The target is a bacterial recombinase, an enzyme of the kind that cuts and rejoins DNA; the sequence shown may be only one domain of it. The binder is an antibody Fv, made of a heavy-chain and a light-chain variable domain. Residues are numbered sequentially along each chain.

Target sequence: MSKPIDMTGLAIPKQGGVKRNRAYKTRLVAFHIERVVGMGCLVCGRPAQYHHSLLYKPRREDRGYPLCSAHHTDTRDSVHQMGERKFLAEYFIPLTWARDEWNKSQRLFEEK

Starting design: VH: QVQLVESGGNVVQPGRSLRLSCTASGFTFKYSWMHWVRQAPDKGLEWVAIINPNGALIFYADSVKGRFTISRDNSKDTLYLQMNSLRAEDTAVYYCAKQSEGGGGRSGMAVWGQGTTVTVSS VL: DIQMTQSPSTLSASVGDRVTITCRASQSIYDNLAWYQQKPGKAPKLLIYKASTLQSGVPSRFSGSGSGTEFTLTISGLQPDDFATYYCQQFRSLGTFGQGTKVEIK

This is the structural model for those sequences.
Amino acid sequence: MSKPIDMTGLAIPKQGGVKRNRAYKTRLVAFHIERVVGMGCLVCGRPAQYHHSLLYKPRREDRGYPLCSAHHTDTRDSVHQMGERKFLAEYFIPLTWARDEWNKSQRLFEEK
Amino acid sequence: QVQLVESGGNVVQPGRSLRLSCTASGFTFKYSWMHWVRQAPDKGLEWVAIINPNGALIFYADSVKGRFTISRDNSKDTLYLQMNSLRAEDTAVYYCAKQSEGGGGRSGMAVWGQGTTVTVSS
Amino acid sequence: DIQMTQSPSTLSASVGDRVTITCRASQSIYDNLAWYQQKPGKAPKLLIYKASTLQSGVPSRFSGSGSGTEFTLTISGLQPDDFATYYCQQFRSLGTFGQGTKVEIK
Repeated sequence: MSKPIDMTGLAIPKQGGVKRNRAYKTRLVAFHIERVVGMGCLVCGRPAQYHHSLLYKPRREDRGYPLCSAHHTDTRDSVHQMGERKFLAEYFIPLTWARDEWNKSQRLFEEK
Repeated sequence: QVQLVESGGNVVQPGRSLRLSCTASGFTFKYSWMHWVRQAPDKGLEWVAIINPNGALIFYADSVKGRFTISRDNSKDTLYLQMNSLRAEDTAVYYCAKQSEGGGGRSGMAVWGQGTTVTVSS
Repeated sequence: DIQMTQSPSTLSASVGDRVTITCRASQSIYDNLAWYQQKPGKAPKLLIYKASTLQSGVPSRFSGSGSGTEFTLTISGLQPDDFATYYCQQFRSLGTFGQGTKVEIK
């Protein structure tokens, strides 16, 4: 039988720490989606929708790309019709872009 | 008419800075991928930098990375190149160019300015 | 990172000739290649993109072919206006140009 990790010696609870409950996460995700969509389409700069990355199962709210309807779903040049890996390579979008923008959103959200 | 006009080229000493501008007209600048390309005297073309429509995607040639910064102001239809720590090998005509919108992001550069000359010499 | 090698560096030809310029990539760029024409003192002009798609307003005597690592620009029936320097450019990784091919009057 494994022993539980010893948590004795706990110092005074951190002052000013941010609780990461469900309400906090919901507000952070909303902030992220609004910020990213507000950038405009990565390909053409037109008004964007939030494309959830197809590279994750289950899908992740924190991994998305701002794409207009033409580049999201509607045309041969869209991410859904090309496949995401091919789409990202075609438009020079790093595989790390969605992660890096999420990290930026977290930083910006916490600084408010 | 579709037009790109570069400005800000000058004669400067090594180690100095220059800021190039490129003003666009006749097309929707904020929807375009934009490039800087340079050409040293009697030499070929050298790609320098690219920026996507919203400024979220930026890439540089290794020869300028860390010294040059591409940026855009879509409210002024203007592309910029901040060039710091200039070297003699940066001497060139600098072109801004608009990427073709046909065929997605795999397109070449369909519209070019006439260039602005940067000379870096002692 | 991707090297682009054009051949020949210089080509002598007569009006009416069929001219072929080759561009080789150091690794596959699929069809992410463009061709440009440049005359002295002028900015480059786009001829071909996506390896084989003719830019609007470019004469049909220009054509492009190839994919992967080897690409060709062909001028069928060379005209006086076609004496210039030609460049290829890849868009797969950054935007490297070939060193150029000068087409001169024989």

The complexes and the changes in binding described here are all computed, by a model that scores predicted interfaces, and none has been measured.

The site on the target was a loop from Gly40 to Arg46, with Met39 at its edge, beside a second stretch running from Ala89 through Phe92 to Pro94, with Trp97 nearby. Much of it was greasy or aromatic, with exposed backbone in the first loop and one acidic residue, Glu90.

In the starting design the heavy chain did most of the work. Tyr31 and Trp33 (CDR-H1) and Asn52, Pro53, Asn54, Leu57 and Phe59 (CDR-H2) covered the two stretches, while Arg106 (CDR-H3) formed a salt bridge with target Glu90.

## Step 1: heavy-chain Pro53Gly

The replacement was Pro53Gly in CDR-H2. In the model, the target associated with this variant far less readily than with the best design so far, which was still the starting design and stayed so. Pro53 had rested against target Val43 and Cys44. The model could not place Gly53 reliably. Glycine has no side chain to fill that space, which may be the reason.

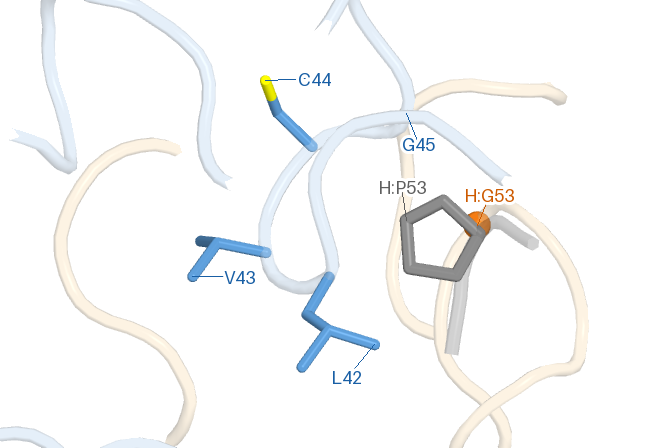
Heavy-chain Pro53Gly near target Val43 and Cys44, with the old side chain in gray, the new one in orange and the target's residues in blue. Here and below, any dashes link polar atoms that lie close in one sampled model; the description keeps to bonds found in a majority of the models.

## Step 2: heavy-chain Lys30Ile and Trp33Val

Two CDR-H1 replacements were made together, Lys30Ile and Trp33Val. What happened to predicted binding was that it went down sharply, and the starting design was kept. Lys30 had only grazed target Cys44 and Gly45. Trp33 had covered target Val43 and Phe92, and its side chain had hydrogen-bonded to the backbone of Val43. Neither new residue had a dependable position. Valine is smaller and cannot make a side-chain hydrogen bond, a likely handicap, though the pair cannot be separated.

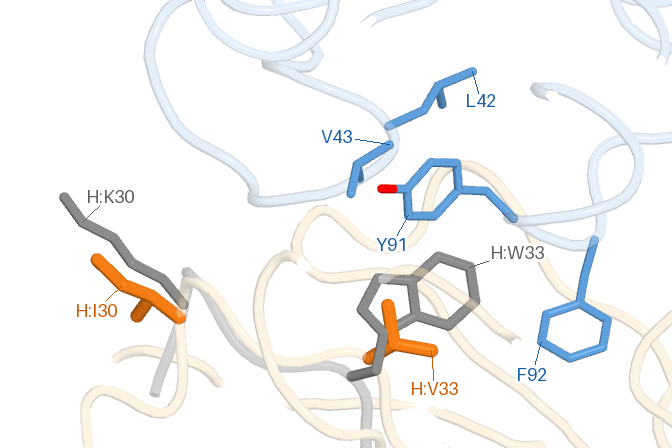
Heavy-chain Trp33Val and Lys30Ile, with target Leu42, Val43, Tyr91 and Phe92.

## Step 3: heavy-chain Trp33Tyr

Here Trp33Tyr was tried alone. Seemingly, the variant's predicted affinity for the target was much lower than that of the starting design, which remained the best so far. Tyrosine is aromatic and can hydrogen-bond, as tryptophan can, yet the model settled on no trustworthy placement for it. One inference is that tyrosine's smaller ring system could not replace tryptophan's broad surface against target Val43 and Phe92.

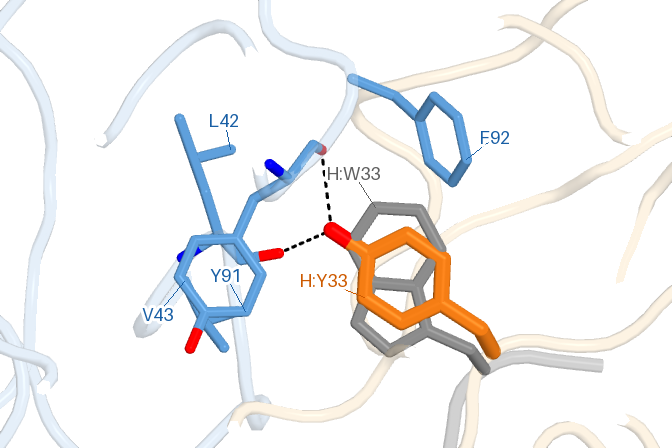
Heavy-chain Trp33Tyr, with target Leu42, Val43, Tyr91 and Phe92.

## Step 4: heavy-chain Trp33Gln

The same position then received glutamine, as Trp33Gln. Modelled in complex with the target, the variant was seemingly a much weaker binder, and the starting design was carried forward. Gln33 could not be positioned with confidence. Its side chain can hydrogen-bond but is polar and not aromatic, so it probably made a poor substitute beside target Phe92.

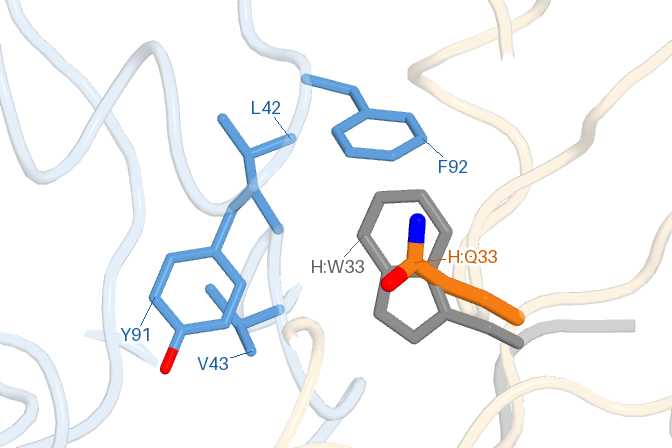
Heavy-chain Trp33Gln, with target Leu42, Val43, Tyr91 and Phe92.

## Step 5: heavy-chain Leu57Phe and Phe59Ser

This step joined two CDR-H2 replacements, Leu57Phe and Phe59Ser. With the best design so far as the point of comparison, the predicted binding outcome was a large loss, and the starting design stayed in place. Leu57 had sat against target Leu42 and Ile93, and Phe59 against target Phe92 and Pro94. The new Phe57 moved onto Phe92 and Pro94, while Ser59 made no lasting contact. Light-chain Phe91 gained contact with target Phe92, but heavy-chain Arg106 lost its salt bridge with Glu90. That lost charge pairing may have contributed; which replacement caused it is unknown.

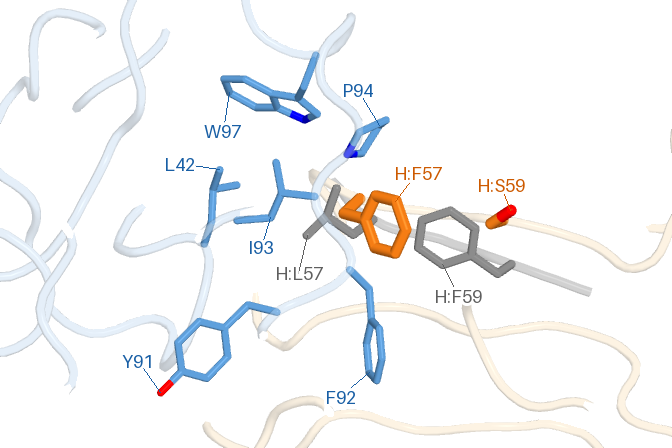
Heavy-chain Leu57Phe and Phe59Ser, with target Leu42, Phe92, Ile93 and Pro94 among the residues drawn.

## Step 6: heavy-chain Trp33Met and light-chain Arg92Val

Heavy-chain Trp33Met was paired with light-chain Arg92Val in CDR-L3. The target was predicted to associate with this variant far less readily than with the starting design, which was retained. Met33 only brushed target Leu42, Val43 and Tyr91, and the hydrogen bond to the Val43 backbone was gone. Light-chain Val92 did settle against target Ala89, where Arg92 had made only marginal contact. Methionine is greasy but lacks tryptophan's aromatic, hydrogen-bonding side chain, which may explain part of the loss.

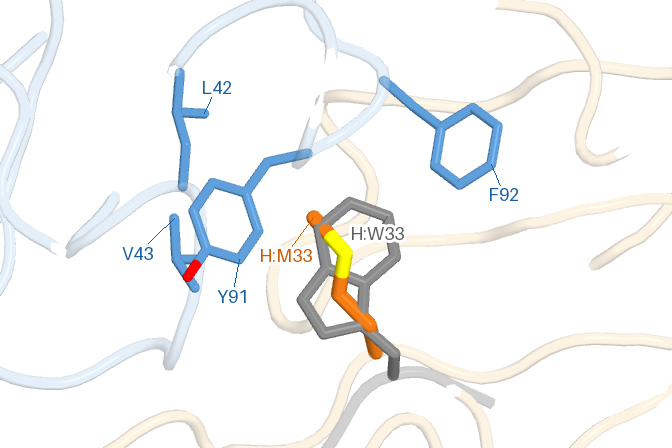
Heavy-chain Trp33Met, with target Leu42, Val43, Tyr91 and Phe92.

## Step 7: heavy-chain Leu57Thr

Leu57Thr was made alone. What happened to predicted binding was again a steep drop, so the starting design remained the best so far. Leu57 had lain against target Leu42 and Ile93, both greasy. Thr57 had no reliable modelled position. Threonine is smaller and more polar than leucine, which probably suited this patch less well.

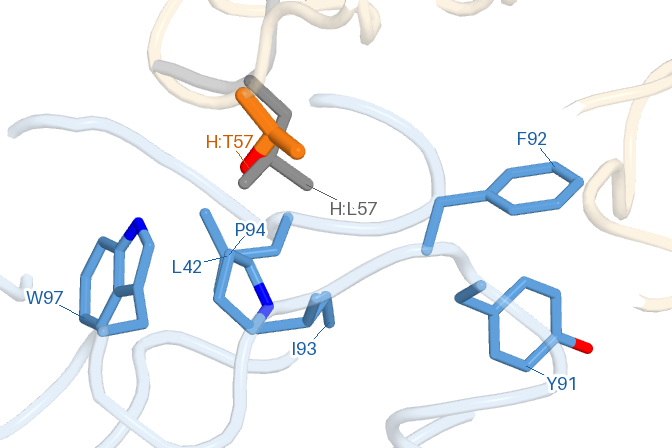
Heavy-chain Leu57Thr, with target Leu42 and Ile93 among the residues drawn.

## Step 8: heavy-chain Asn52Arg and Leu57Phe

Asn52Arg and Leu57Phe were introduced together in CDR-H2. Seemingly, this variant's predicted affinity was far below that of the starting design, which was kept. The side chain of Asn52 had hydrogen-bonded to the backbone of target Leu42, and Leu57 had covered Leu42 and Ile93. The model was unsure where either new residue lay. Arginine is much longer than asparagine and charged, so it may have been hard to fit there, but the step does not show which replacement mattered more.

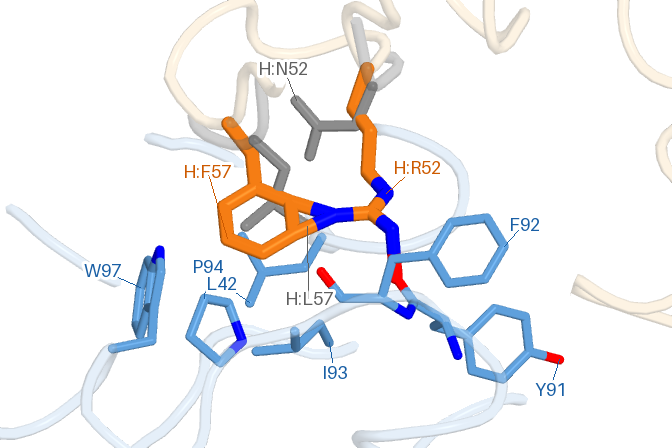
Heavy-chain Leu57Phe and Asn52Arg, with target Leu42, Phe92 and Ile93 among the residues drawn.

## Step 9: heavy-chain Pro53Ile

Pro53 was revisited with Pro53Ile. The variant, modelled in complex with the target, was seemingly a weaker binder, by a plain margin, and the starting design went forward. Ile53 lay against target Cys44 and Gly45 instead of Val43 and Cys44. Asn54 lost its contact with Met39 and its hydrogen bond to the Gly40 backbone, and Leu57 came away from Leu42. In CDR-H3, Gly105 gained a backbone-to-backbone hydrogen bond with Glu90, and Arg106 gained a salt bridge with Asp77 and contact with Tyr91. Isoleucine is bulkier than proline, which may have disturbed its CDR-H2 neighbors.

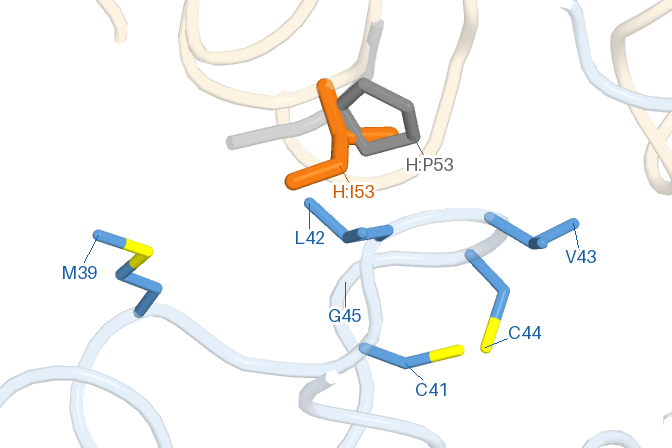
Heavy-chain Pro53Ile, with target Met39, Val43, Cys44 and Gly45 among the residues drawn.

## Step 10: heavy-chain Asn54Trp

Asn54Trp put a large aromatic residue in CDR-H2. Compared with the best design so far, the predicted binding outcome was a large loss, and the starting design stood. The side chain of Asn54 had hydrogen-bonded to the backbones of target Met39 and Gly40 while also resting on Met39. Trp54 could not be placed with any certainty. Tryptophan is far larger and less polar, so it probably could not take over the small amide's role.

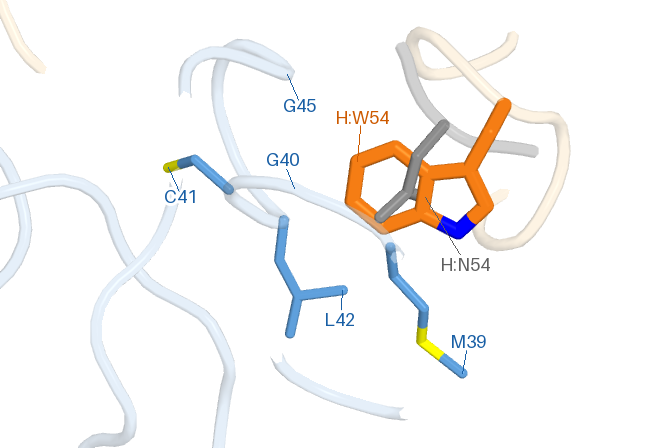
Heavy-chain Asn54Trp, with target Met39, Gly40 and Leu42 among the residues drawn.

## Step 11: heavy-chain Asn52Ala and Asn54Tyr

Both CDR-H2 asparagines changed at once, as Asn52Ala and Asn54Tyr. The modelled target associated far less readily with this variant than with the starting design, which was retained. Asn52 had bonded to the backbone of Leu42, and Asn54 to those of Met39 and Gly40. Neither replacement had a dependable pose. Alanine's side chain cannot hydrogen-bond and tyrosine is much bulkier than asparagine; either could have hurt.

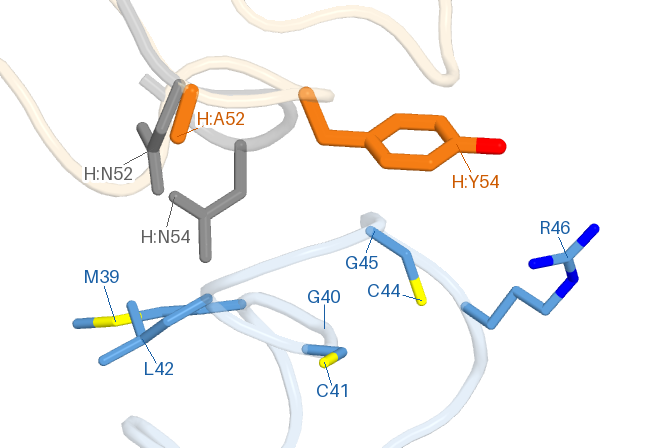
Heavy-chain Asn54Tyr and Asn52Ala, with target Met39, Gly40 and Leu42 among the residues drawn.

## Step 12: heavy-chain Tyr31Lys and Gly105Ala

Tyr31Lys in CDR-H1 was combined with Gly105Ala in CDR-H3. Predicted binding went down by a large amount, and the starting design was still the best so far. Tyr31 had covered target Gly45 and Arg46; Lys31 touched only Arg46. Ala105 rested on target Phe92, which Gly105 had merely skimmed. Placing a positive lysine beside a positive arginine was probably unfavorable, though the effects of the two replacements were not separated.

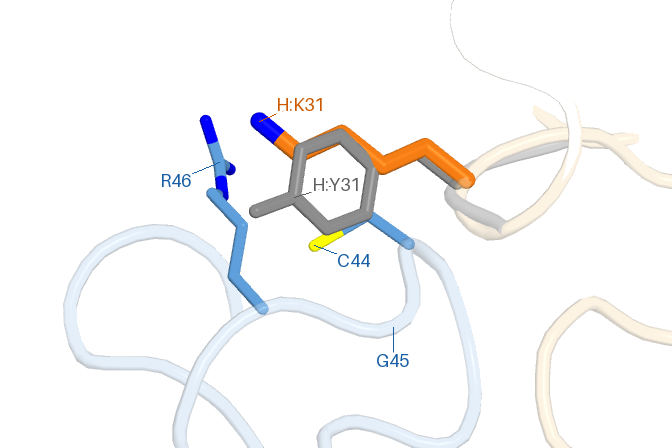
Heavy-chain Tyr31Lys, with target Cys44, Gly45 and Arg46.

## Step 13: light-chain Phe91Tyr and Arg92Tyr

Two neighbors in CDR-L3 were replaced, Phe91Tyr and Arg92Tyr. Seemingly, the variant's predicted affinity was higher than that of the starting design, by a plain margin, and it became the best design so far. Both tyrosines still made only light contact with target Phe92, and residue 92 no longer touched Ala89. Elsewhere, light-chain Leu94 now sat against Phe92 and heavy-chain Asn54 against Leu42. Against that, Ile50 lost Phe92, Phe59 lost Pro94, and Asn54 lost its bond to the Met39 backbone. These mixed contacts do not clearly explain the gain; swapping a charged arginine for an aromatic residue near Phe92 may have helped.

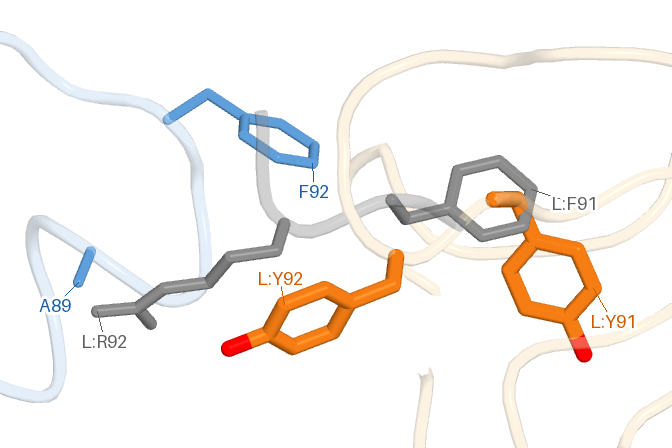
Light-chain Arg92Tyr and Phe91Tyr, with target Ala89 and Phe92.

## Step 14: heavy-chain Gly103Pro

Gly103Pro was made in CDR-H3, on the design with the two light-chain tyrosines. Modelled in complex with the target, the variant was seemingly a much weaker binder, so the step 13 design was kept. Gly103 had only skimmed target Tyr91, and Pro103 held no steady contact. So small a change in contact does not explain so large a loss; proline's rigidity may have disturbed the loop.

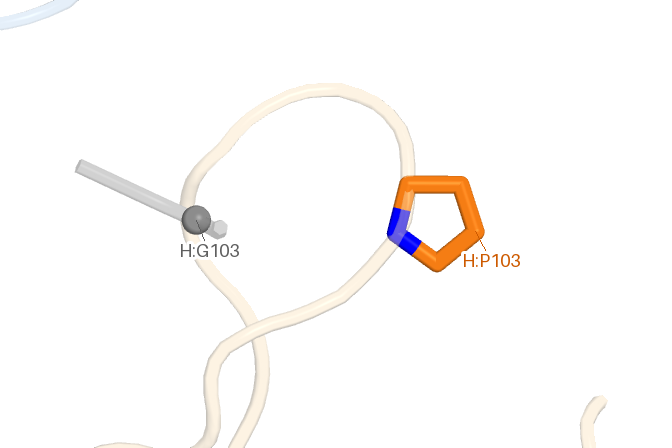
Heavy-chain Gly103Pro, with the old binder laid onto the new pose and no target residue close enough to be drawn.

## Step 15: heavy-chain Gly102Pro

The replacement moved one residue back, to Gly102Pro. Against the best design so far, the predicted binding outcome was a plain loss, and the step 13 design remained. Neither Gly102 nor Pro102 held the target steadily. The one contact lost was a hydrogen bond from the side chain of Arg106 to the backbone of Glu90. Proline's stiffness may have altered the loop, but the contacts leave this uncertain.

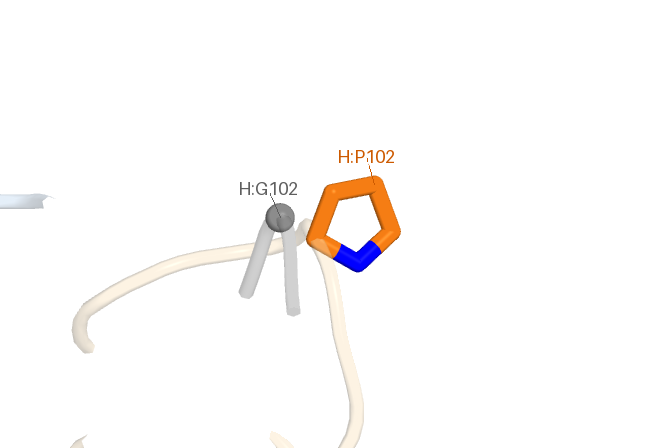
Heavy-chain Gly102Pro, with no target residue close enough to be drawn.

## Step 16: heavy-chain Gly102Pro and light-chain Ser93Asp

Gly102Pro was tried again, now with light-chain Ser93Asp. The target was predicted to associate less readily with this variant, by a plain margin, than with the step 13 design, which was carried forward. Pro102 again had no steady contact, and Asp93, like Ser93, barely met target Phe92. Light-chain Leu94 lost its hold on Phe92. A charged aspartate beside that aromatic ring may have been unhelpful, but Gly102Pro had already lowered predicted binding alone.

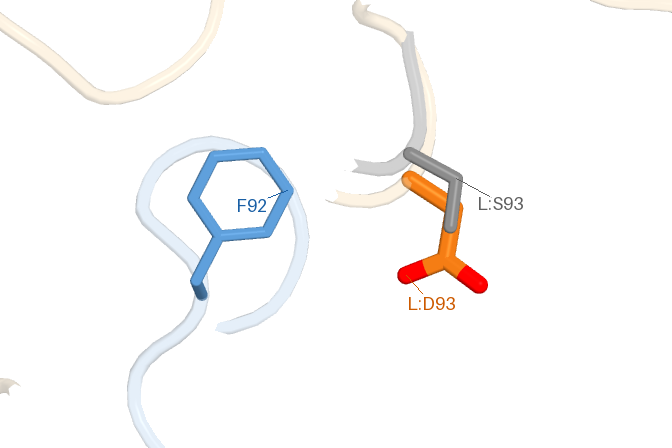
Light-chain Ser93Asp, with target Phe92.

## Step 17: heavy-chain Ala56Met

Ala56Met enlarged a small CDR-H2 residue. What happened to predicted binding was that it went down plainly, and the step 13 design stayed the best so far. Ala56 had rested against target Trp97; Met56 turned to Met39 instead. Light-chain Leu94 also lost its contact with Phe92. Methionine's greater size may have been too much for the space beside Trp97.

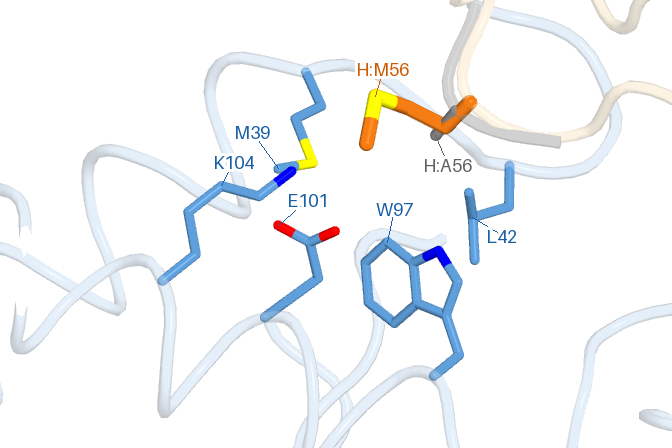
Heavy-chain Ala56Met, with target Met39 and Trp97 among the residues drawn.

## Step 18: heavy-chain Gly105Pro

Gly105Pro placed a proline near the tip of CDR-H3. Seemingly, its predicted affinity for the target was higher than that of the step 13 design, by a plain margin, and it became the best design so far. Gly105 had barely met target Phe92, whereas Pro105 sat firmly against Tyr91 and Phe92. The backbone of Ala56 gained a hydrogen bond to Trp97, while Arg106 lost its side-chain bond to the Glu90 backbone. The added greasy surface against two aromatic residues probably helped.

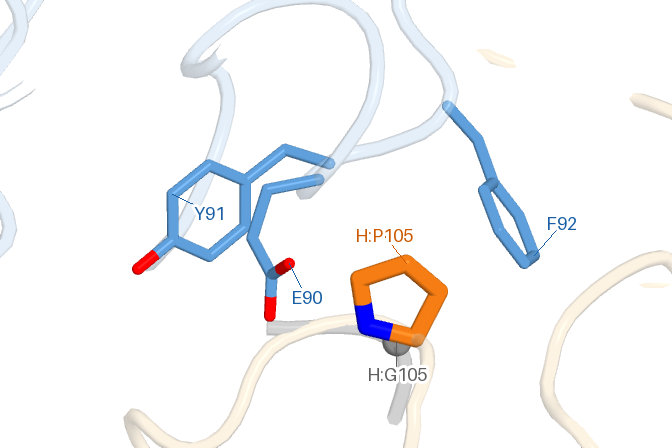
Heavy-chain Gly105Pro, with target Glu90, Tyr91 and Phe92.

## The final design

The step 18 design was the overall best, and its predicted binding was far stronger than that of the starting design. It carried three replacements: light-chain Phe91Tyr and Arg92Tyr, and heavy-chain Gly105Pro.

Final design: VH: QVQLVESGGNVVQPGRSLRLSCTASGFTFKYSWMHWVRQAPDKGLEWVAIINPNGALIFYADSVKGRFTISRDNSKDTLYLQMNSLRAEDTAVYYCAKQSEGGGPRSGMAVWGQGTTVTVSS VL: DIQMTQSPSTLSASVGDRVTITCRASQSIYDNLAWYQQKPGKAPKLLIYKASTLQSGVPSRFSGSGSGTEFTLTISGLQPDDFATYYCQQYYSLGTFGQGTKVEIK

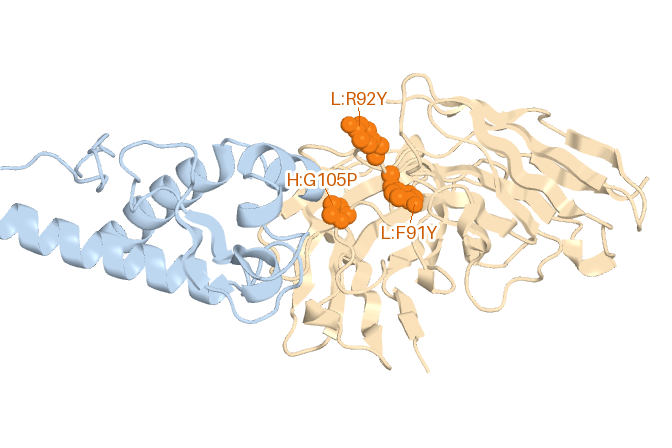
The whole final complex, with the target in pale blue, the binder in pale orange, and light-chain Tyr91 and Tyr92 and heavy-chain Pro105 as orange spheres.

## What this target wants from a binder

The predictions favored a heavy chain that filled the greasy parts of the site while its side chains hydrogen-bonded to the exposed backbone of the first loop. Position 33 wanted tryptophan: tyrosine and glutamine each failed badly alone, and valine and methionine did so in pairs. Position 53 wanted proline, since glycine cost a great deal and isoleucine somewhat less.

Position 54 favored asparagine, small and able to hydrogen-bond, over tryptophan, and probably over tyrosine, which was tried only in a pair. Asn52 seemed to play a similar role, but it was never tested alone. At position 57, leucine was better than threonine; phenylalanine appeared only in losing pairs, so the case against it is weaker. Phe59 and Tyr31 also looked worth keeping, on the same limited evidence. Position 56 favored small alanine over methionine beside target Trp97.

In CDR-H3, proline was favored at 105, where it met target Tyr91 and Phe92, but not at 102 or 103, where it gained no steady contact. Arg106 was never varied, though its salt bridge with Glu90 makes it a sensible residue to keep. In the light chain, tyrosines at 91 and 92 were favored as a pair, with their separate shares unknown.

The predictions therefore advise against trimming or enlarging the well-fitted CDR-H2 residues, giving up the hydrogen bonds to the first loop, or placing a lysine near target Arg46, this last with the doubt that comes from a paired step.